Designing a minibinder against a Flavobacteriales thioesterase domain

An exposed strand edge poses a chemical problem: a partner must replace the water around its backbone with well-aligned hydrogen bonds, while fitting the greasy and charged side chains nearby. This site, on a thioesterase domain-containing protein from Flavobacteriales, combines such edges with a helical surface and a lysine-rich tail.

Target: MDTVKGLYDKFNNVDKGLDFELTVHGPGDIEYRTTIAEKHLSSPGVGHGAITAAMMDAVLGTTALTAVYDDGNLVSTVEFKVNYFKPTFLGDKLIGKGEIEFQGKSLICTSAKIFKEETGELVSKALGTFNIYPMEKRGLKKPVKTI

Starting binder: SKTVELELDDEDGSITIVVEGSKDKGKVTIKPRLDIESSSGSVSAEAIQEMFDLMRFAIAILLKLLN

The predicted pose of the binder on its target:
């Protein structure tokens, strides 16, 4: 996918991390924040669309996760669609918020919006569908480390 | 605060997912971080998808630890 390839190209430039900060207020009530920095750019001063898509996956998926994790479940992305309305620029402070649209036994659908926090300007919207699966089915090749 | 670290290895390199978070007055604040090492400069779409899935797993573990 073009969006995934764009994110991959950013990682190939030895970028470390996306600098997303998550706040969880409760199930389905979450916010992600980031500030567009040099590592997020596609051209001088202009944020890469792949960063917006990555932020959307984070907002959509974590909204879904918070609804199911306490029951011992995880989510995995089936698909999501992003509509891009406005470009982002160096220094823009973005806030992403999600909503649960539908929750079944094996699927959960969420929506998300990203705004420029300082102006309230709507940057993009998304809708996503996720599989719900038991946490114990997630395999790990290495132990979880906690500190 | 608490920190959860997970690692994804494959033929193309490794991705280390680190989530650090704390709980204050019922609000949980989490700063996810990715440390990426590519041995070939090529990362498959499946590896990228797995990265996001593992990040959510790390977040879920952290939320349970902070409860």
């Amino acid at each position: 996918m073009d969006t995934v390839k764009g994110l991959y190209d950013k990682f190939n430039n030895v970028d470390k991390g996306l600098d997303f900060e998550l706040t969880v207020h409760g199930p389905g009530d979450i916010e992600y924040r980031t500030t567009i920095a040099e590592k997020h750019l596609s051209s001088p001063g202009v944020g890469h669309g792949a960063i917006t898509a990555a932020m959307m996956d984070a907002v959509l998926g974590t909204t879904a996760l918070t609804a199911v994790y306490d029951d011992g479940n995880l989510v995995s992305t089936v698909e999501f669609k992003v509509n891009y309305f406005k470009p982002t620029f160096l220094g823009d402070k973005l806030i992403g918020k999600g909503e649960i649209e539908f929750q079944g036994k094996s699927l959960i659908c969420t929506s998300a919006k990203i705004f420029k926090e300082e102006t309230g300007e709507l940057v993009s919207k998304a809708l996503g569908t996720f599989n719900i699966y038991p946490m114990e089915k997630r395999g790990l090749k290495k132990p979880v480390k906690t500190i | 605060s608490k920190t959860v670290e997970l690692e994804l290895d494959d033929e193309d390199g490794s991705i280390t997912i680190v989530v650090e978070g704390s709980k204050d007055k019922g609000k949980v604040t989490i700063k996810p971080r990715l440390d990426i090492e590519s041995s070939s400069g090529s990362v498959s779409a499946e590896a990228i998808q797995e990265m996001f899935d593992l990040m959510r797993f790390a977040i879920a573990i952290l939320l349970k630890l902070l409860n």

All structures and binding effects described here are computed, not measured. The 67-residue binder meets the target mainly through its first strand, third strand and helix. Each candidate is made from the best design so far, called the baseline, and compared with it.

1. What happens with Thr3 to Arg and Lys27 to Arg in the binder's strands, plus Leu63 to Phe in its helix? Result: the candidate ranks worse. In the baseline, Thr3 pairs with the backbone of target Ile147, Lys27 rests against target Thr23 and His25, and Leu63 against target Val24 and Tyr69. The larger side chains may fit poorly, but the candidate cannot be placed reliably.

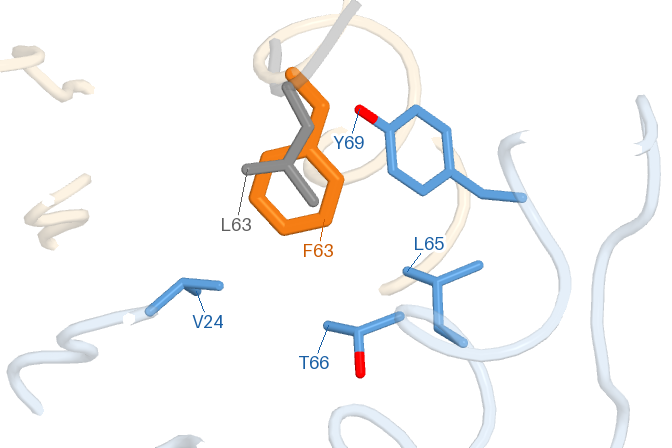
Leu63 to Phe near target Val24, Leu65 and Tyr69, with the old side chain gray, the new one orange and target residues blue. Only one of the repeated predictions is pictured each time, with dashes for its possible hydrogen bonds; the description keeps to bonds found in a majority of the models.

2. How does the binder take Leu34 to Tyr in the third strand and Ile59 to Lys in the helix? Result: it is expected to be a much weaker binder. Leu34 lay against target Phe11, and Ile59 against target Leu22 and Leu65. No dependable pose emerges; burying a charge between leucines is one plausible cost.

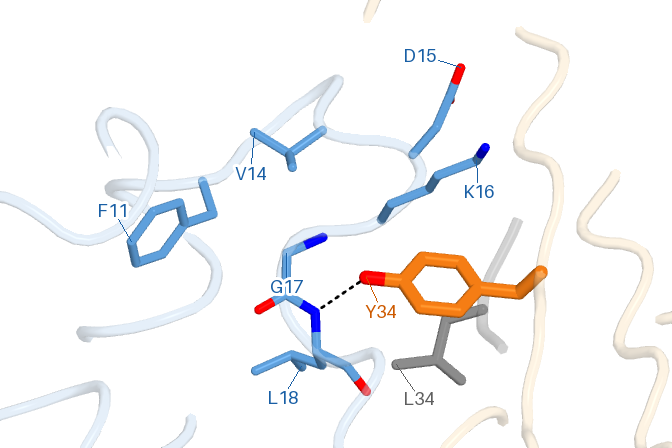
Leu34 to Tyr near target Phe11 and Leu18.

3. What about Val28 to Arg and Pro32 to Ile, both in the third strand? Result: the modelled interface improves greatly, and this becomes the baseline. Arg28 keeps its backbone pairing with target Val24, packs against it and hydrogen-bonds to target Tyr69. Pro32 only grazed target Phe20, whereas Ile32 pairs with its backbone and packs against it and target Tyr32. Binder Leu34 now pairs with target Leu18 too, although binder Glu7 loses its salt bridge to target Lys142. Proline has no backbone NH to donate, so replacing it probably lets the shared sheet extend.

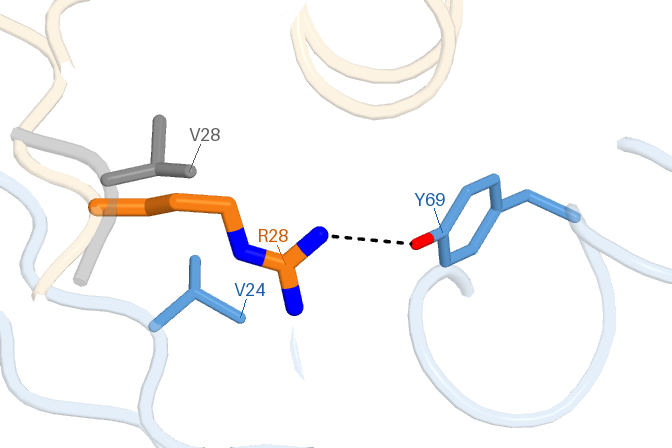
Val28 to Arg beside target Val24 and Tyr69.

4. Do Asp10 to Ala in the first strand and Ala60 to Ser in the helix matter? Result: the candidate ranks about level, and the baseline stays. Position 10 gives up only a glancing contact with target Lys142, and serine, nearly as small as alanine, still fits against target Leu65.

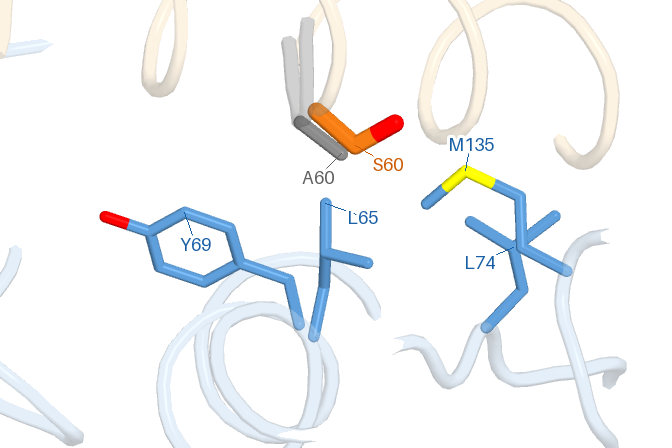
Ala60 to Ser near target Leu65 and Tyr69.

5. What follows from Asp9 to Ala, Leu34 to Lys and, in the helix, Met55 to Val? Result: the candidate scores far below the baseline. Asp9 made a backbone hydrogen bond to target Lys142, Leu34 packed against target Leu18 and Phe20, and Met55 against target Ala58. The new placement is uncertain, but lysine seems ill suited to that hydrophobic patch, and valine may fall short of methionine's reach.

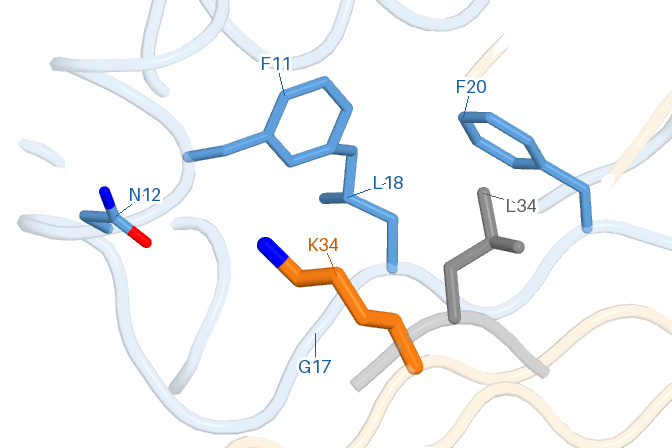
Leu34 to Lys near target Phe11, Leu18 and Phe20.

6. How do Glu37 to Ser in the third strand and Gln49 to Met in the helix fare? Result: the design is predicted to bind much more weakly. Glu37 merely brushed target Asp15, while Gln49 hydrogen-bonded to target Thr77. Methionine is similar in size but lacks the amide, a possible explanation that cannot be checked without a trustworthy pose.

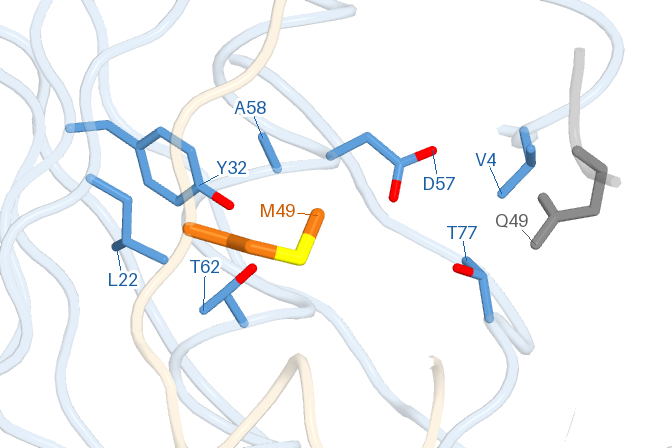
Gln49 to Met, overlaid on the baseline pose, near target Asp57 and Thr77.

7. And Asp9 to Tyr with Asp53 to Thr in the helix? Result: this ranks far worse. Asp9 bonded to target Lys142, and Asp53 sat loosely by target Val75, Ser76, Thr77 and Arg138. Both mutations remove negative charge near positive residues, but these light contacts do not explain so large a drop, and no convincing complex is predicted.

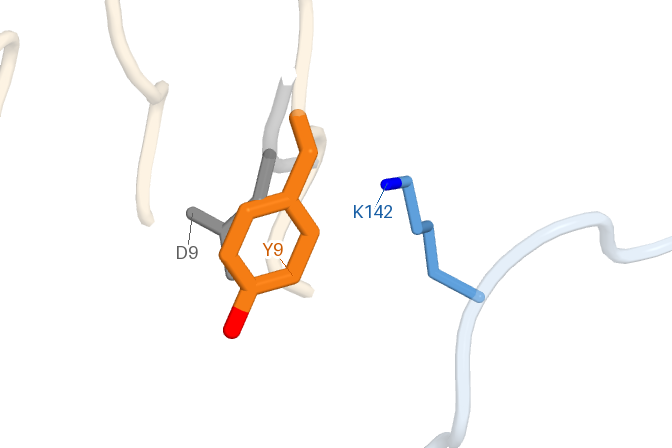
Asp9 to Tyr, overlaid on the baseline pose, beside target Lys142.

8. What do Asp9 to Ser, Arg28 to Leu and the helix mutation Phe52 to Met do? Result: the ranking is essentially unchanged, so the baseline is kept. Ser9 has no lasting target contact. Leu28 retains its pairing and packing with target Val24 but loses the bond to target Tyr69. Met52 keeps target Asp57, trading target Tyr8 and Ala54 for Ala58. Neither Asp9 nor the arginine's hydrogen bond looks essential.

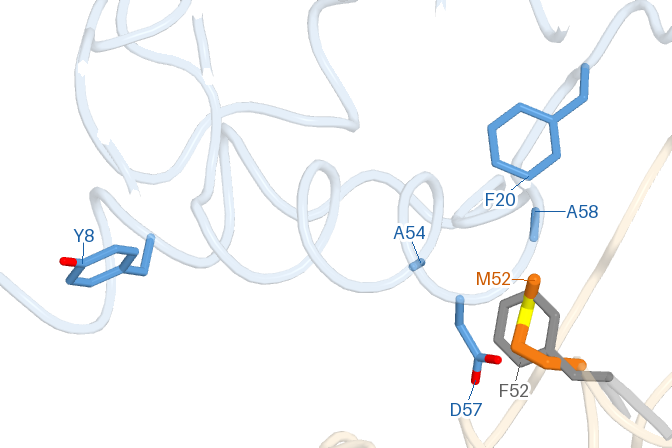
Phe52 to Met near target Tyr8, Ala54, Asp57 and Ala58.

9. What comes of Ile36 to Asn in the third strand with Leu63 to Tyr? Result: the modelled interface deteriorates sharply. Ile36 packed against target Phe11, while the polar Asn36 only skims the target loop from Val14 to Gly17. Tyr63 keeps target Val24 and Tyr69, but binder Ile59 loses target Leu22 and binder Ala60 loses target Leu65. Loosened helix packing may contribute, since candidate 8 also lost the Phe11 contact without evident harm.

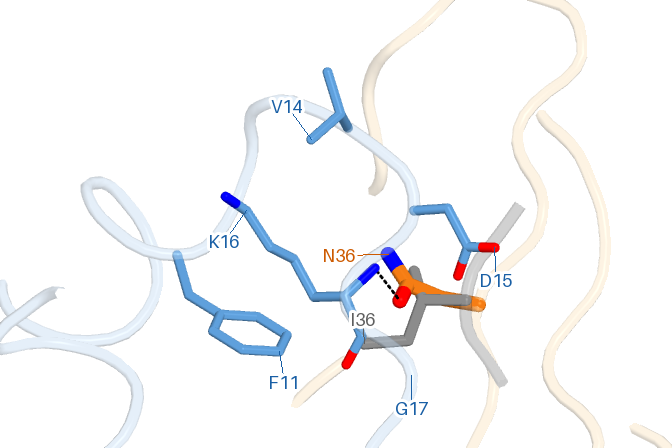
Ile36 to Asn near target Phe11 and the loop from Val14 to Gly17.

10. How does Ile32 to Val combine with Ile59 to Lys? Result: the candidate is expected to be a far weaker binder, with no reliable pose. Ile32 packed against target Phe20 and Tyr32, and valine is just one carbon smaller. Lysine between target Leu22 and Leu65, shared with candidate 2, is the likelier cause, though it is never tested alone.

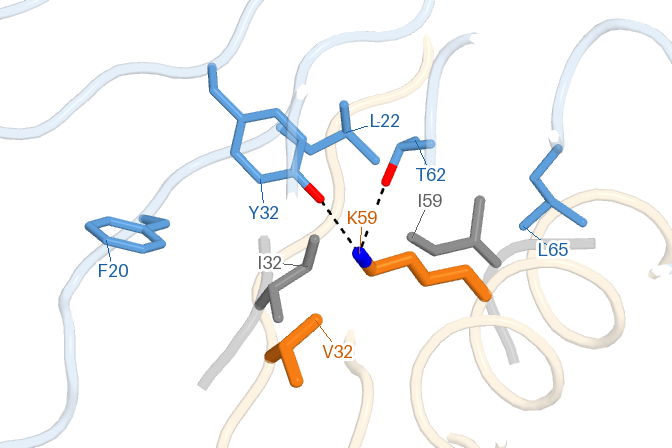
Ile59 to Lys and Ile32 to Val near target Phe20, Leu22, Tyr32 and Leu65.

11. What if the helix carries Arg56 to Phe and Ala60 to Phe? Result: it scores well below the baseline, by a large margin. Arg56 formed a salt bridge with target Asp57, hydrogen-bonded to target Thr77 and lay along target Gly61 and Leu65. Phenylalanine can make neither polar bond, and a ring replacing Ala60 may crowd target Leu65. The candidate's own placement is unresolved.

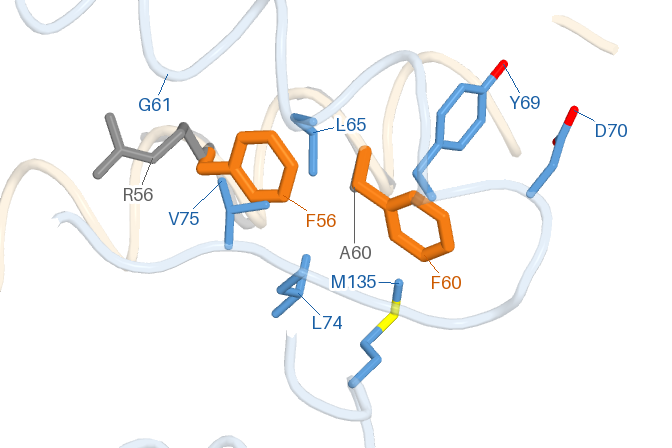
Arg56 to Phe and Ala60 to Phe, overlaid on the baseline pose, near target Gly61, Leu65 and Leu74.

12. Where do Leu34 to Trp, Gln49 to Asn and Ile59 to Tyr lead? Result: binding is predicted to be much weaker, and no clear pose is found. Bulky rings may overfill the spaces by target Leu18 and Phe20 (position 34) and target Leu22 and Leu65 (position 59). Asparagine keeps an amide but may be too short to reach target Thr77.

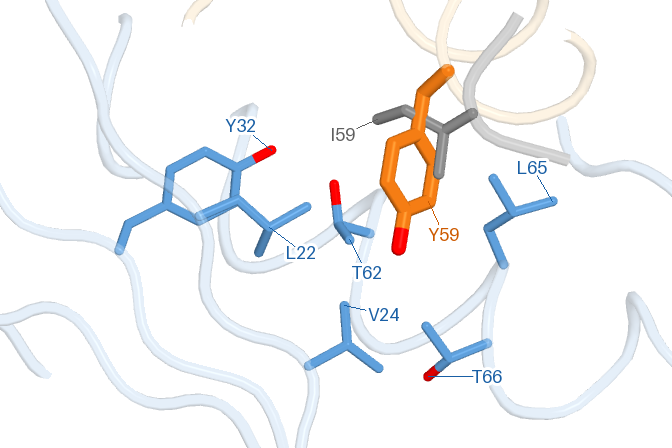
Ile59 to Tyr near target Leu22, Val24 and Leu65.

13. What is the effect of Leu8 to Phe in the first strand with Gln49 to Leu? Result: the candidate ranks far worse and has no settled placement. Leu8 rested on target Lys142, and leucine at 49 cannot hydrogen-bond to target Thr77. All three replacements of Gln49 accompany large losses, suggesting that both its length and its amide matter.

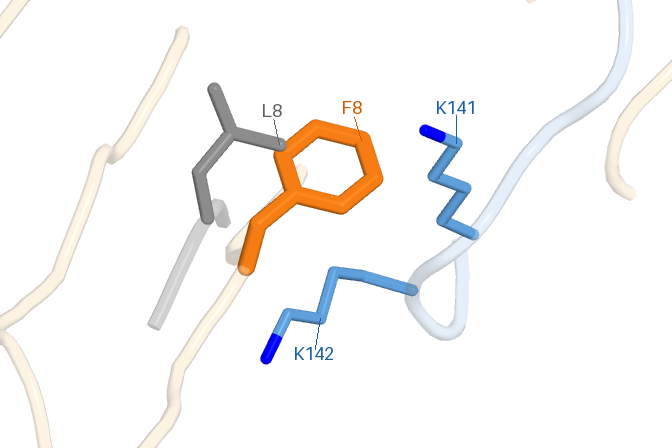
Leu8 to Phe, overlaid on the baseline pose, beside target Lys141 and Lys142.

14. How about Lys27 to Asn and Arg33 to Lys in the third strand? Result: the two designs rank about equally, and the baseline stands. Position 27 swaps packing against target Thr23 for a hydrogen bond to target His25. Lys33 preserves arginine's charge, and with it both the salt bridge to target Asp19 and the unfavorable closeness to target Lys39.

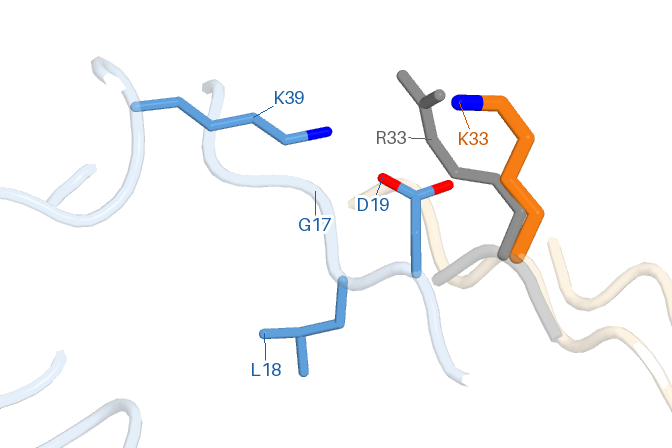
Arg33 to Lys near target Asp19 and Lys39.

15. What do the strand mutations Leu8 to Gln, Lys27 to Glu and Leu34 to Met bring? Result: the design is predicted to bind more tightly and becomes the baseline. Where Leu8 simply leaned on target Lys142, Gln8 packs against target Leu140 and hydrogen-bonds to the backbone of target Lys141 and Lys142. Binder Glu7, Asp9 and Asp10 gain salt bridges to these lysines. Glu27 keeps target Thr23 and adds packing and a hydrogen bond with target His25, while Met34 retains leucine's contacts. The new polar bonds plausibly account for the gain, but no mutation is isolated.

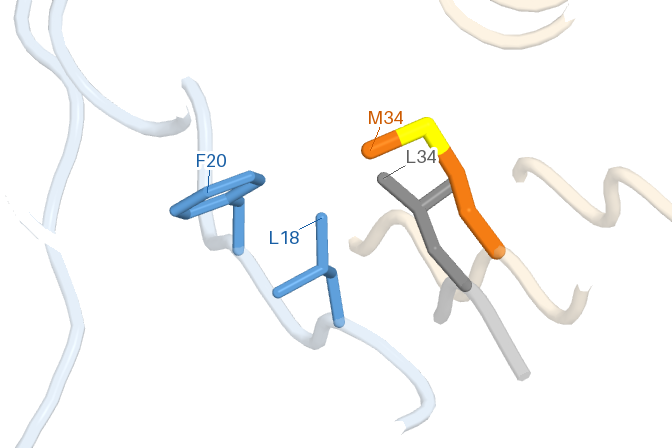
Leu34 to Met beside target Leu18 and Phe20.

16. What happens with Arg28 to Val and Met34 to Leu, both restoring starting residues? Result: the candidate scores above the baseline and replaces it. Val28 keeps the backbone pairing with target Val24 but drops the bond to target Tyr69, and Leu34 contacts target Leu18 and Phe20 as methionine did. The contacts do not explain the gain; valine's preference for strands may help.

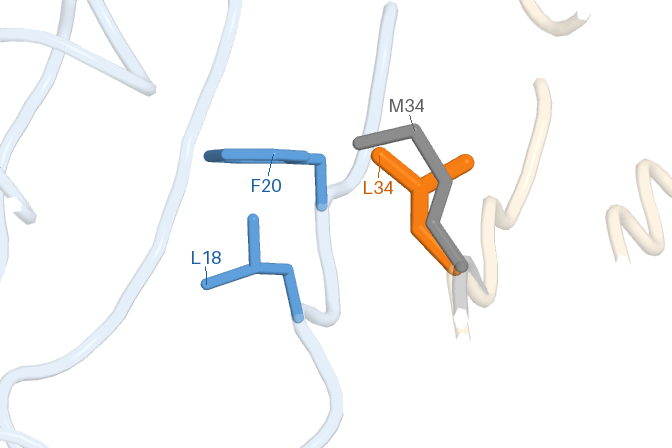
Met34 to Leu beside target Leu18 and Phe20.

Candidate 16 is the best design overall. It ranks far better than the start, with a confidently predicted interface, and carries Leu8 to Gln, Lys27 to Glu and Pro32 to Ile. Since Arg28 is gone, Ile32 probably accounts for much of the gain in candidate 3.

Final binder: SKTVELEQDDEDGSITIVVEGSKDKGEVTIKIRLDIESSSGSVSAEAIQEMFDLMRFAIAILLKLLN

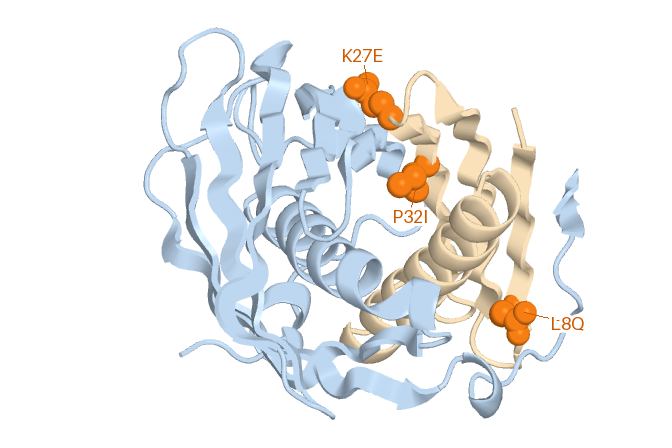
The final complex, with the target pale blue, the binder pale orange and side chains that differ from the start as orange spheres.

For this target, the predictions favor an unbroken strand edge, with binder positions 28, 30, 32 and 34 pairing with target Val24, Leu22, Phe20 and Leu18 and carrying medium-sized hydrophobic side chains. Binder positions 3 and 5 pair with the target's tail, while Gln8 and its acidic neighbors suit target Lys141 and Lys142, and Glu27 suits target His25.

In the binder's helix, they favor Gln49 and Arg56 for polar bonds to target Asp57 and Thr77, aliphatic residues at 59 and 63, and a small one at 60. Binder Phe57, never varied, covers target Leu74, Met135, Arg138 and Leu140. They disfavor proline at 32, lysine or aromatic rings at 34 and 59, rings at 60 and 63, and replacing Gln49 or Arg56, although each of these inferences rests on mutations made in combination.